# Reading an antibody interface on an ATP synthase subunit

The target is the N-terminal domain-containing protein of the ATP synthase F1 delta/epsilon subunit type, from the Microgenomates group.

Target sequence: MNMTDELLTVEISSPDKQIWHGTAESVSSENSAGVFDILPFHANFITIIEDKPIKIKTLDKTEEFKFANSILYVSLNKVLIYTL

Starting antibody Fv: VH: EVQLVQSGAEVKKPGSSVKVSCKASGGTLRRHLISWVRQAPGQGLEWMGGYIQLVRFENYAQKFQGRVTITADESTSTAYMELSSLRSEDTAVYYCARTENSGYTGSTGEYELLAYWGQGTLVTVSS VL: DIQMTQSPSSLSASVGDRVTITCRASQSIRTSLNWYQQKPGKAPKLLIYDASNLQSGVPSRFSGSGSGTDFTLTISSLQPEDFATYYCQQTADLPTTFGQGTKLEIK

Folding the sequences together gives this model.
């Protein structure tokens, strides 16, 4: 069965506030091992992203964020991004 | 090899606070999830919360929200757990634990596995 | 929160027996499940991560299987040093949660 209509839920937060929240077809960025793409049903994944663009492809557009340091965490079709 | 060494046993009165330290050697803490897990006498393991110093990420189990604070000092490679408003049911062995995966290179399937554990710190709360 | 329920709460077995311990999650956690062994007076020790991967230094008689909501830890030939309490842990969502434990006693 094809599950192509499932979306990621994405949150970007700092200790003080929620920076962004929405749904997305994909989240892409880069760590020390290279570029990666997160699609629905991605395995659990955690990485540090240092000064690389984080691209969030929604149904309407691609949002882009960049932080000096962030943690990206993927679980159960949720992508949680924590930064300062 | 990473080793976690915790501060010694403590005896506390109800209503007070305790701060347990966890010093790492052979590795770092800043980029890892540092967890605190407790175990009351004869009981199971209970995750209290976790902290990632790099981004000051905090997550605490609902039961402890408002009473627990986890911090770390990279200059001394030491994590701390402070539990306030102590009650007799807080009598337990408190463990610090660190994940194997720092997330620096990104690894699938290794998130939150508690590969390194401190020796435990007995905190006794009695009047 | 995702609740983890272990079964049985305790069991007795003889050296050489095949032992099976189960863990059930309150919702699908795919393969995000770890197993720990704890001996009296000691900190827990990681045995299995991501449902089925054997941690380095752990004897091959230990194995894990399962996905979704139902998971199994198996000891293929029980040894005297396997007397311990075993815990599962879900890592699919925060807060991470443990099962209540399974105490394995040697007959």

The site spans target strand residues F45 to I48, N69 to I71, Y73 and Y82, with loops around S32, N44, L76 and L84. All structures and binding effects here come from prediction rather than experiment.

Numbering is sequential along each chain. Binder residues are marked VH or VL, and unmarked residues are the target's. Each step alters the parent, the best design so far.

## The VH loops and the strands

Problem: Step 1 changes VH R to V at position 56 and S to K at 107. What is the effect?

Solution: The pair is computed to be strongly unfavorable. In the parent, VH R56 rests against L84 and VH S107 grazes N44 to I46. The variant cannot be placed reliably, so its contacts offer no explanation.

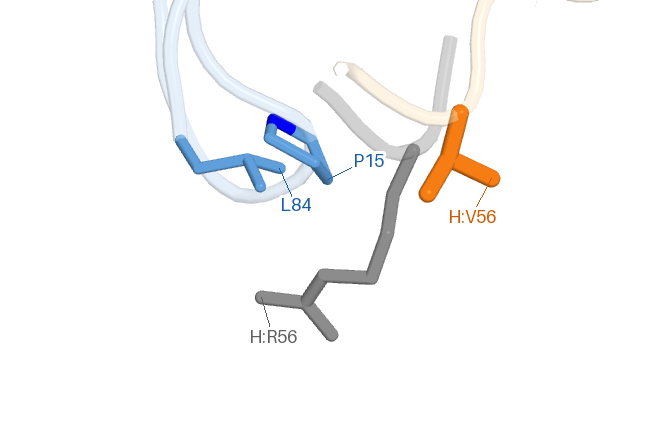
VH R to V at position 56 near target P15 and L84, with the old side chain gray, the new orange and target residues blue. Dashes in these pictures mark polar contacts in a single prediction; only those that persist from model to model count as bonds in the text.

Problem: Step 2 changes VH S to N at position 102. How does it fare?

Solution: It is computed to be neutral and is not kept. Both small polar side chains only skim I48, although the neighboring VH backbone loses hydrogen bonds to N31, S32 and T47.

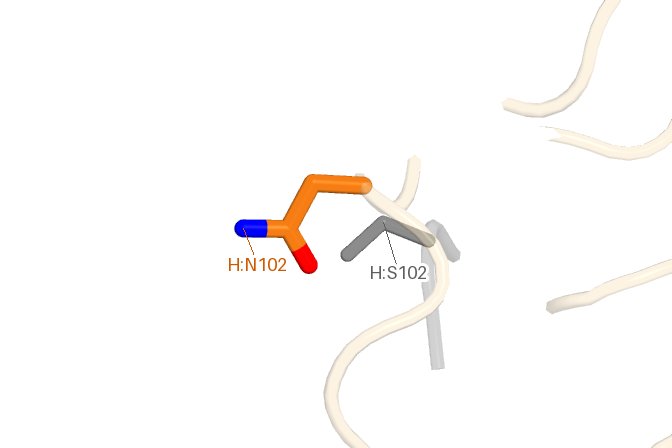
VH S to N at position 102, with no target residue close enough to draw.

Problem: Step 3 changes VH L to I at position 54, G to L at 106 and T to I at 108, plus VL R to P at 30. What follows?

Solution: The set is expected to hurt. VH I54 still meets I48 and N69, while VH L106 reaches F45 and VH I108 adds N44. However, VL P30 gives up arginine's contacts with F41, H42 and N77, and VH V55 loses Y82 and T83. No single change can be blamed.

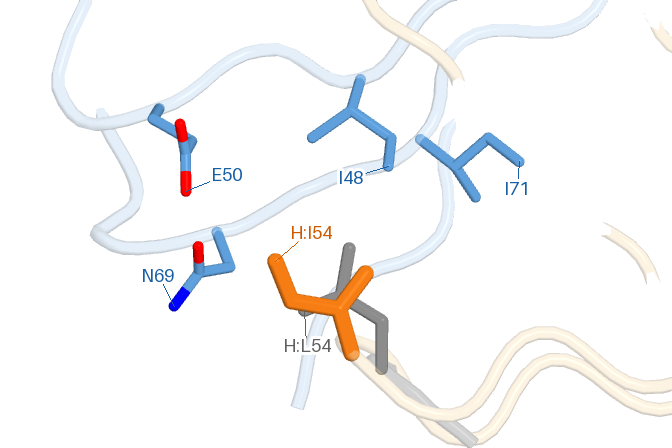
VH L to I at position 54 beside target I48, E50, N69 and I71.

Problem: What does step 4, VH V to M at position 55, do?

Solution: It is heavily disfavored by the calculation. Valine nestles among S70, I71, Y82 and T83, whereas methionine yields no trustworthy pose. The spot probably needs a compact side chain.

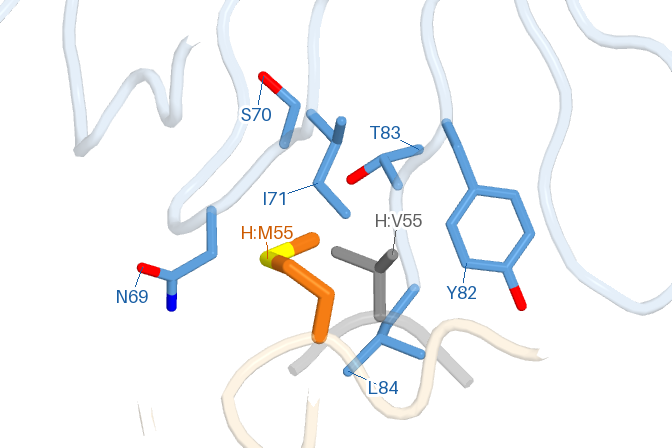
VH V to M at position 55 among target S70, I71, Y82 and T83.

Problem: Step 5 changes VH Y to N at position 111. How does it compare?

Solution: It is inferior by the score. Tyrosine lies against I46 and Y73, but asparagine retains only I46, and VH backbone bonds to S32, T47 and I48 disappear. The aromatic ring may help brace CDR-H3.

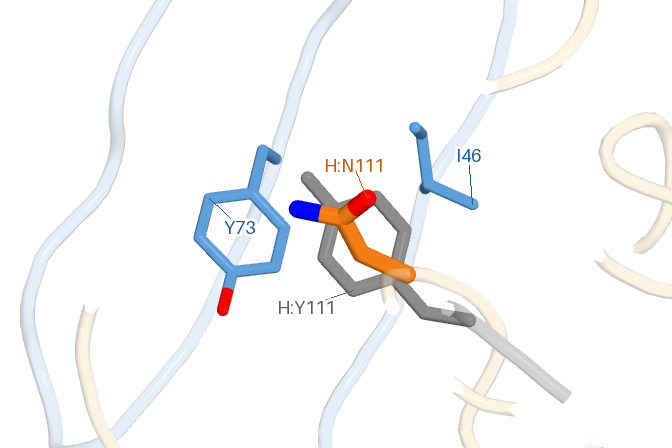
VH Y to N at position 111 near target I46 and Y73.

Problem: Step 6 changes VH S to N at position 102 and Y to E at 104. What results?

Solution: The pair is expected to help and becomes the parent. VH N102 still skims I48, and VH E104 has only light contacts in place of tyrosine's I48 packing and backbone bond to S32. Since VH N102 alone is neutral, glutamate seems responsible, at least in this pairing, though the contacts do not show why.

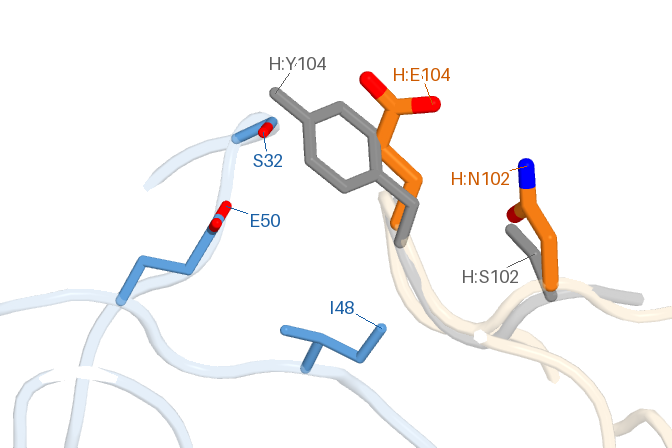
VH Y to E at position 104 and S to N at 102, with target S32, I48 and E50.

## The VL edge and the neighboring VH loops

Problem: Step 7 changes VH I to M at position 52 and G to L at 109, plus VL R to W at 30 and A to I at 92. What happens?

Solution: The combination is computed to be unfavorable. The new residues at VH 52, VH 109 and VL 92 keep their predecessors' contacts. VL W30 trades F41, H42 and L76 for A43, and VH L54 loses I71. The added bulk appears to bring little extra packing.

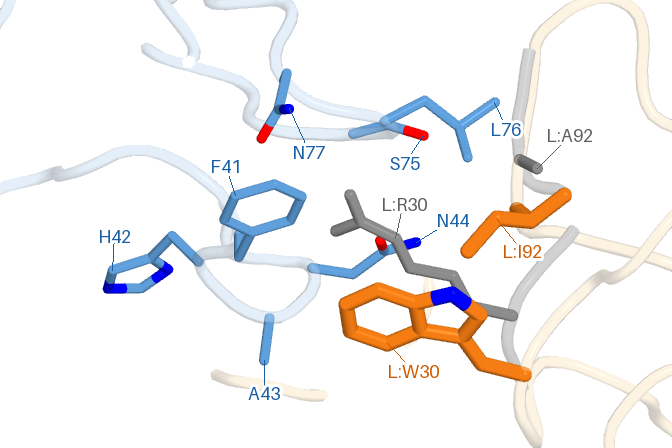
VL A to I at position 92 and R to W at 30, near target F41 to N44 and S75 to N77.

Problem: How does step 8, VH E to R at position 104, fare?

Solution: The calculation disfavors it. Glutamate brushes N31, S32, T47 and I48, while arginine brushes only T47. A longer, positive side chain may fit less well here, but such faint contacts settle little.

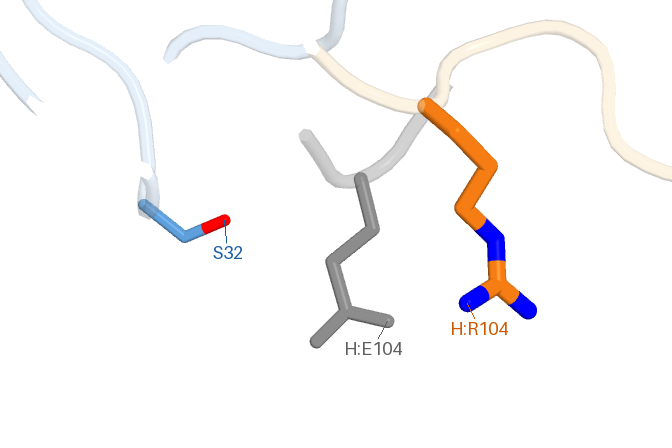
VH E to R at position 104 near target S32.

Problem: Step 9 changes VL S to T at position 28 and D to Y at 93. What is the outcome?

Solution: The pair is expected to hurt. VL T28 loses a faint touch on L76, and VL Y93 leans on L76 in place of aspartate's salt bridge to K78. Losing that charge pair may contribute.

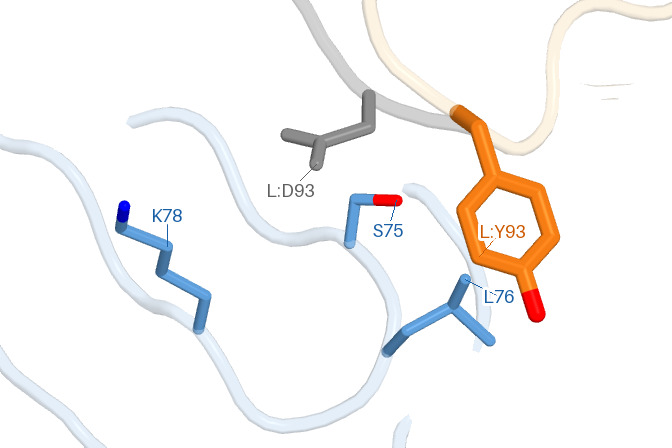
VL D to Y at position 93 near target S75, L76 and K78.

Problem: Step 10 changes VH V to T at position 55 and S to L at 107. How does it compare?

Solution: It is far inferior by the score. VH T55 meets N69 to I71 but leaves Y82 and T83, and VH L107 loses the backbone bond to I46. Threonine resembles valine in shape, so its polarity may matter, though either change could be at fault.

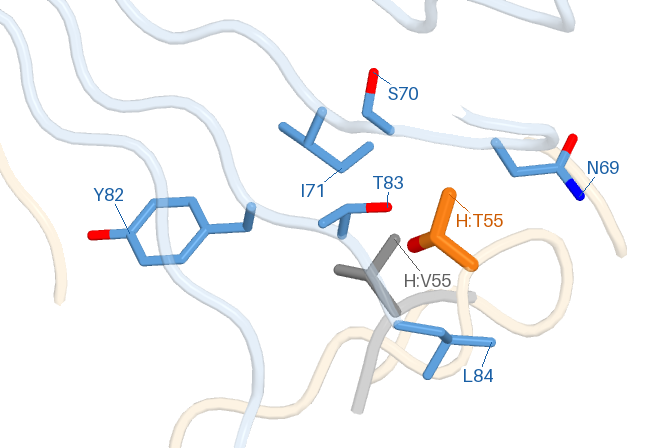
VH V to T at position 55 among target N69 to I71 and Y82 to L84.

Problem: Step 11 changes VL S to G at position 28 and A to N at 92. What follows?

Solution: These changes are computed to be unfavorable. VL G28 leaves L76, and VL N92 loses alanine's L76 packing and backbone bond to S75. VL R30 also loses L76 and VL S32 its bond to N44, suggesting a loosened edge.

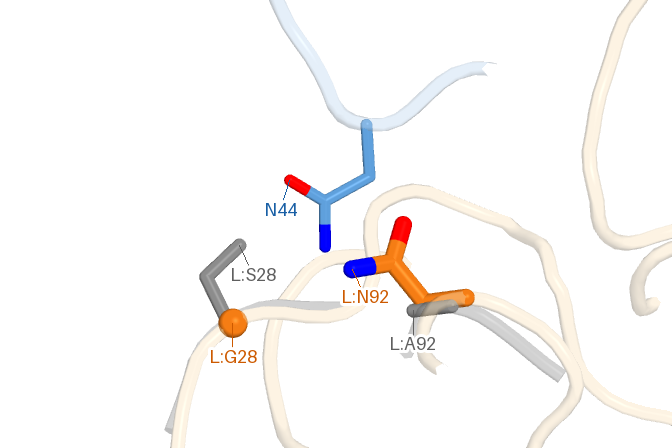
VL A to N at position 92 and S to G at 28 near target N44, with the old binder laid onto the new pose.

Problem: What comes of step 12, VH R to E at position 56?

Solution: It is disfavored by the calculation. Arginine spans P15 and L84, while glutamate reaches only L84. Shorter reach or reversed charge could be the cause.

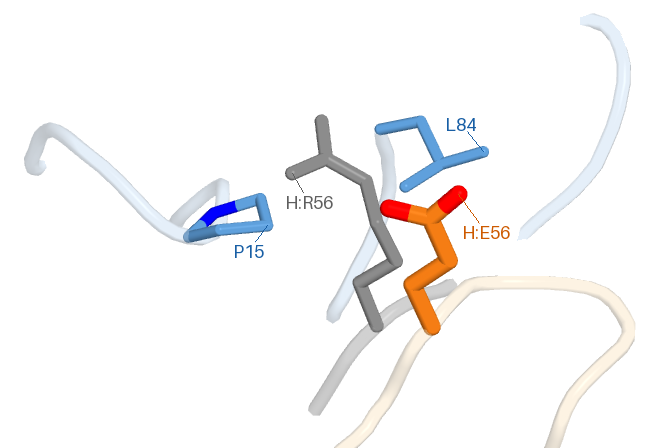
VH R to E at position 56 beside target P15 and L84.

Problem: Step 13 changes VH L to V at position 54 and E to N at 104. What is the effect?

Solution: The pair is expected to hurt severely. The parent's VH L54 covers I48, N69 and I71, and VH E104 lies near S32. The variant's pose is too uncertain to reveal what is lost.

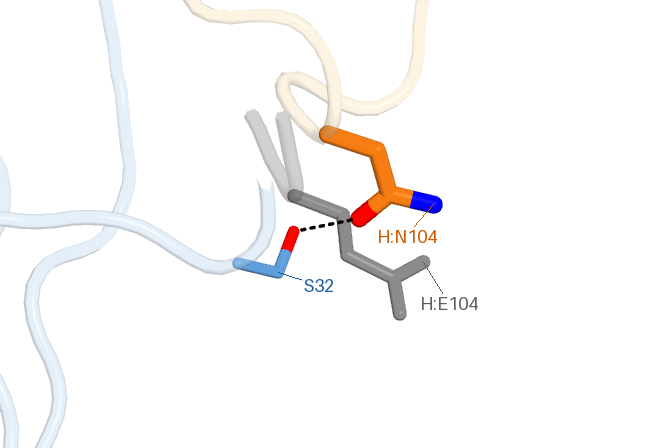
VH E to N at position 104 near target S32.

## The I46 to I71 surface and the N44 loop

Problem: Step 14 changes VH G to M at position 103. How does it fare?

Solution: It is favored by the calculation and carried forward. Methionine retains glycine's backbone bonds to T47 and I48 while adding contact with I46, I48 and I71. Its flexible nonpolar chain plausibly covers a hydrophobic patch that glycine cannot reach. VH E104 also gains a backbone bond to S32.

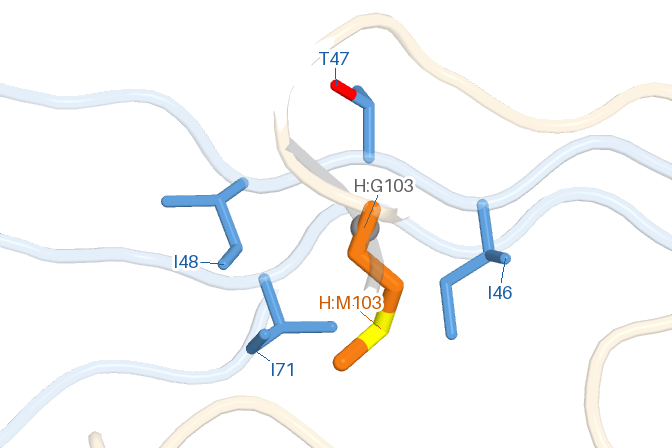
VH G to M at position 103 against target I46, T47, I48 and I71.

Problem: Step 15 changes VH R to N at position 56 and T to L at 108, plus VL R to Q at 30 and T to R at 91. What results?

Solution: The set is computed to be strongly unfavorable. VH N56 swaps L84 for P15, and VH L108 settles against A43 and F45. VL Q30 keeps only L76, while backbone bonds from VL 91 to Y73 and VH G109 to N44 vanish. These effects cannot be separated.

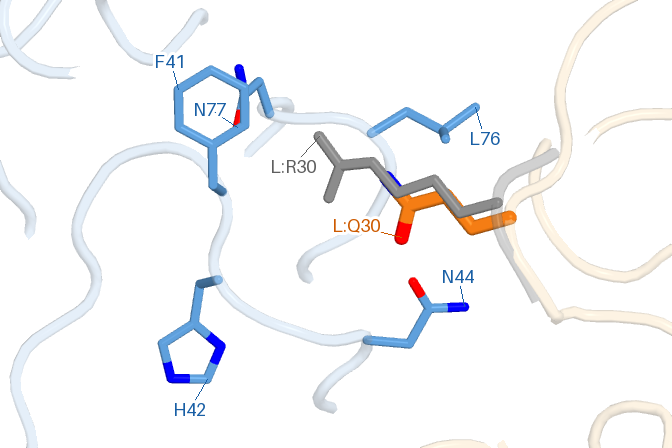
VL R to Q at position 30 near target F41, H42, N44, L76 and N77.

Problem: What does step 16, VL R to M at position 30, do?

Solution: It is about level by the score, so the parent stays. Arginine's contacts with F41, H42 and L76 shrink to a slight touch on F41, while VL T91 gains a backbone bond to N44. The arginine appears dispensable.

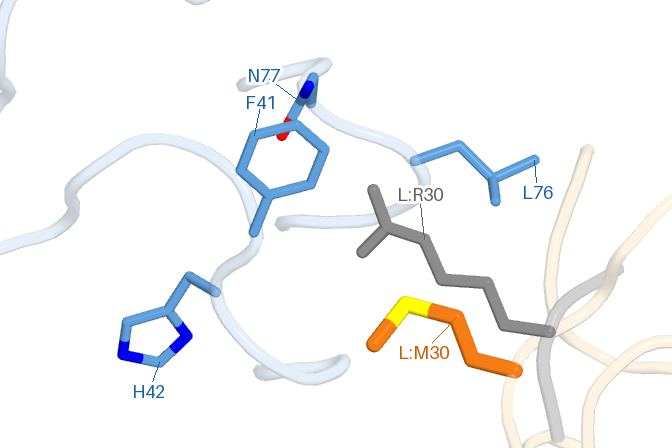
VL R to M at position 30 near target F41, H42, L76 and N77.

Problem: Step 17 changes VH G to N at position 109, plus VL R to M at 30, S to V at 32 and P to H at 95. How does it compare?

Solution: It is superior by the score and becomes the parent. VH N109 keeps its backbone bond to N44 and adds a side-chain bond to that residue's backbone. VL M30 makes only glancing contacts, VL V32 loses serine's bond to N44, VL 95 stays clear of the target, and the VL D93 salt bridge to K78 disappears. The asparagine's bond is a plausible contributor but is not tested alone.

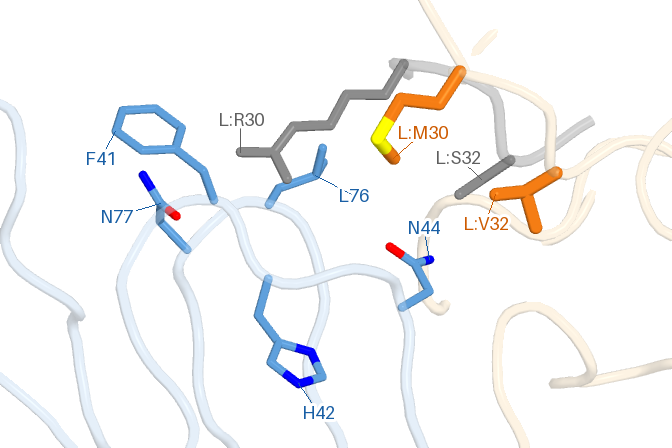
VL R to M at position 30 and S to V at 32, near target F41, H42, N44, L76 and N77.

Problem: Step 18 changes VH I to Y at position 52. What happens?

Solution: It is expected to hurt greatly. Tyrosine keeps the I71 contact and adds I48, but VH R31 loses I48. The larger ring may crowd its neighbors.

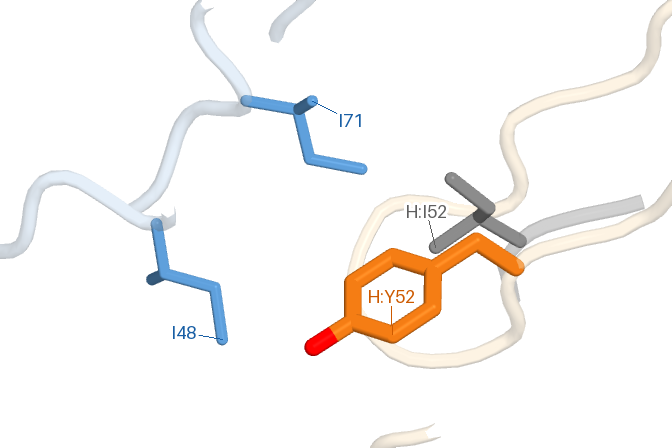
VH I to Y at position 52 beside target I48 and I71.

## The whole interface

The best design comes from step 17. It carries VH N102, M103, E104 and N109 with VL M30, V32 and H95, and is far superior to the start by the score, with a confidently predicted interface.

Its sequence: VH: EVQLVQSGAEVKKPGSSVKVSCKASGGTLRRHLISWVRQAPGQGLEWMGGYIQLVRFENYAQKFQGRVTITADESTSTAYMELSSLRSEDTAVYYCARTENNMETGSTNEYELLAYWGQGTLVTVSS VL: DIQMTQSPSSLSASVGDRVTITCRASQSIMTVLNWYQQKPGKAPKLLIYDASNLQSGVPSRFSGSGSGTDFTLTISSLQPEDFATYYCQQTADLHTTFGQGTKLEIK

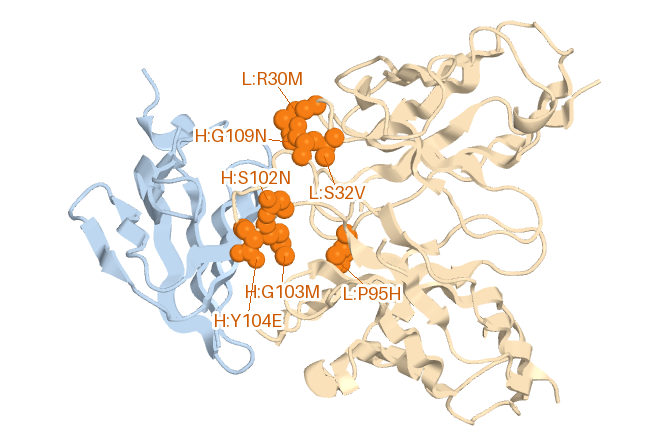
The final complex, with the target pale blue, the binder pale orange and side chains that differ from the start as orange spheres.

The predictions favor well-fitted nonpolar side chains over I46, I48 and I71: methionine at VH 103, isoleucine at VH 52 and leucine at VH 54. They also favor compact valine at VH 55 beside Y82, arginine at VH 56 beside P15 and L84, and an aromatic ring at VH 111 against Y73.

CDR-H3 holds the target through backbone bonds to S32, N44, I46 and I48, with asparagine at VH 109 adding a side-chain bond. Glutamate is preferred at VH 104 despite lying near the like-charged E50, which pairs with VH R31. VL 30 can do without arginine.

The predictions argue against extra bulk at VH 52 or 55, an acid at VH 56, arginine at VH 104 and a small polar residue at VH 111. Large side chains at VH 107 are also suspect, though they appear only alongside other changes.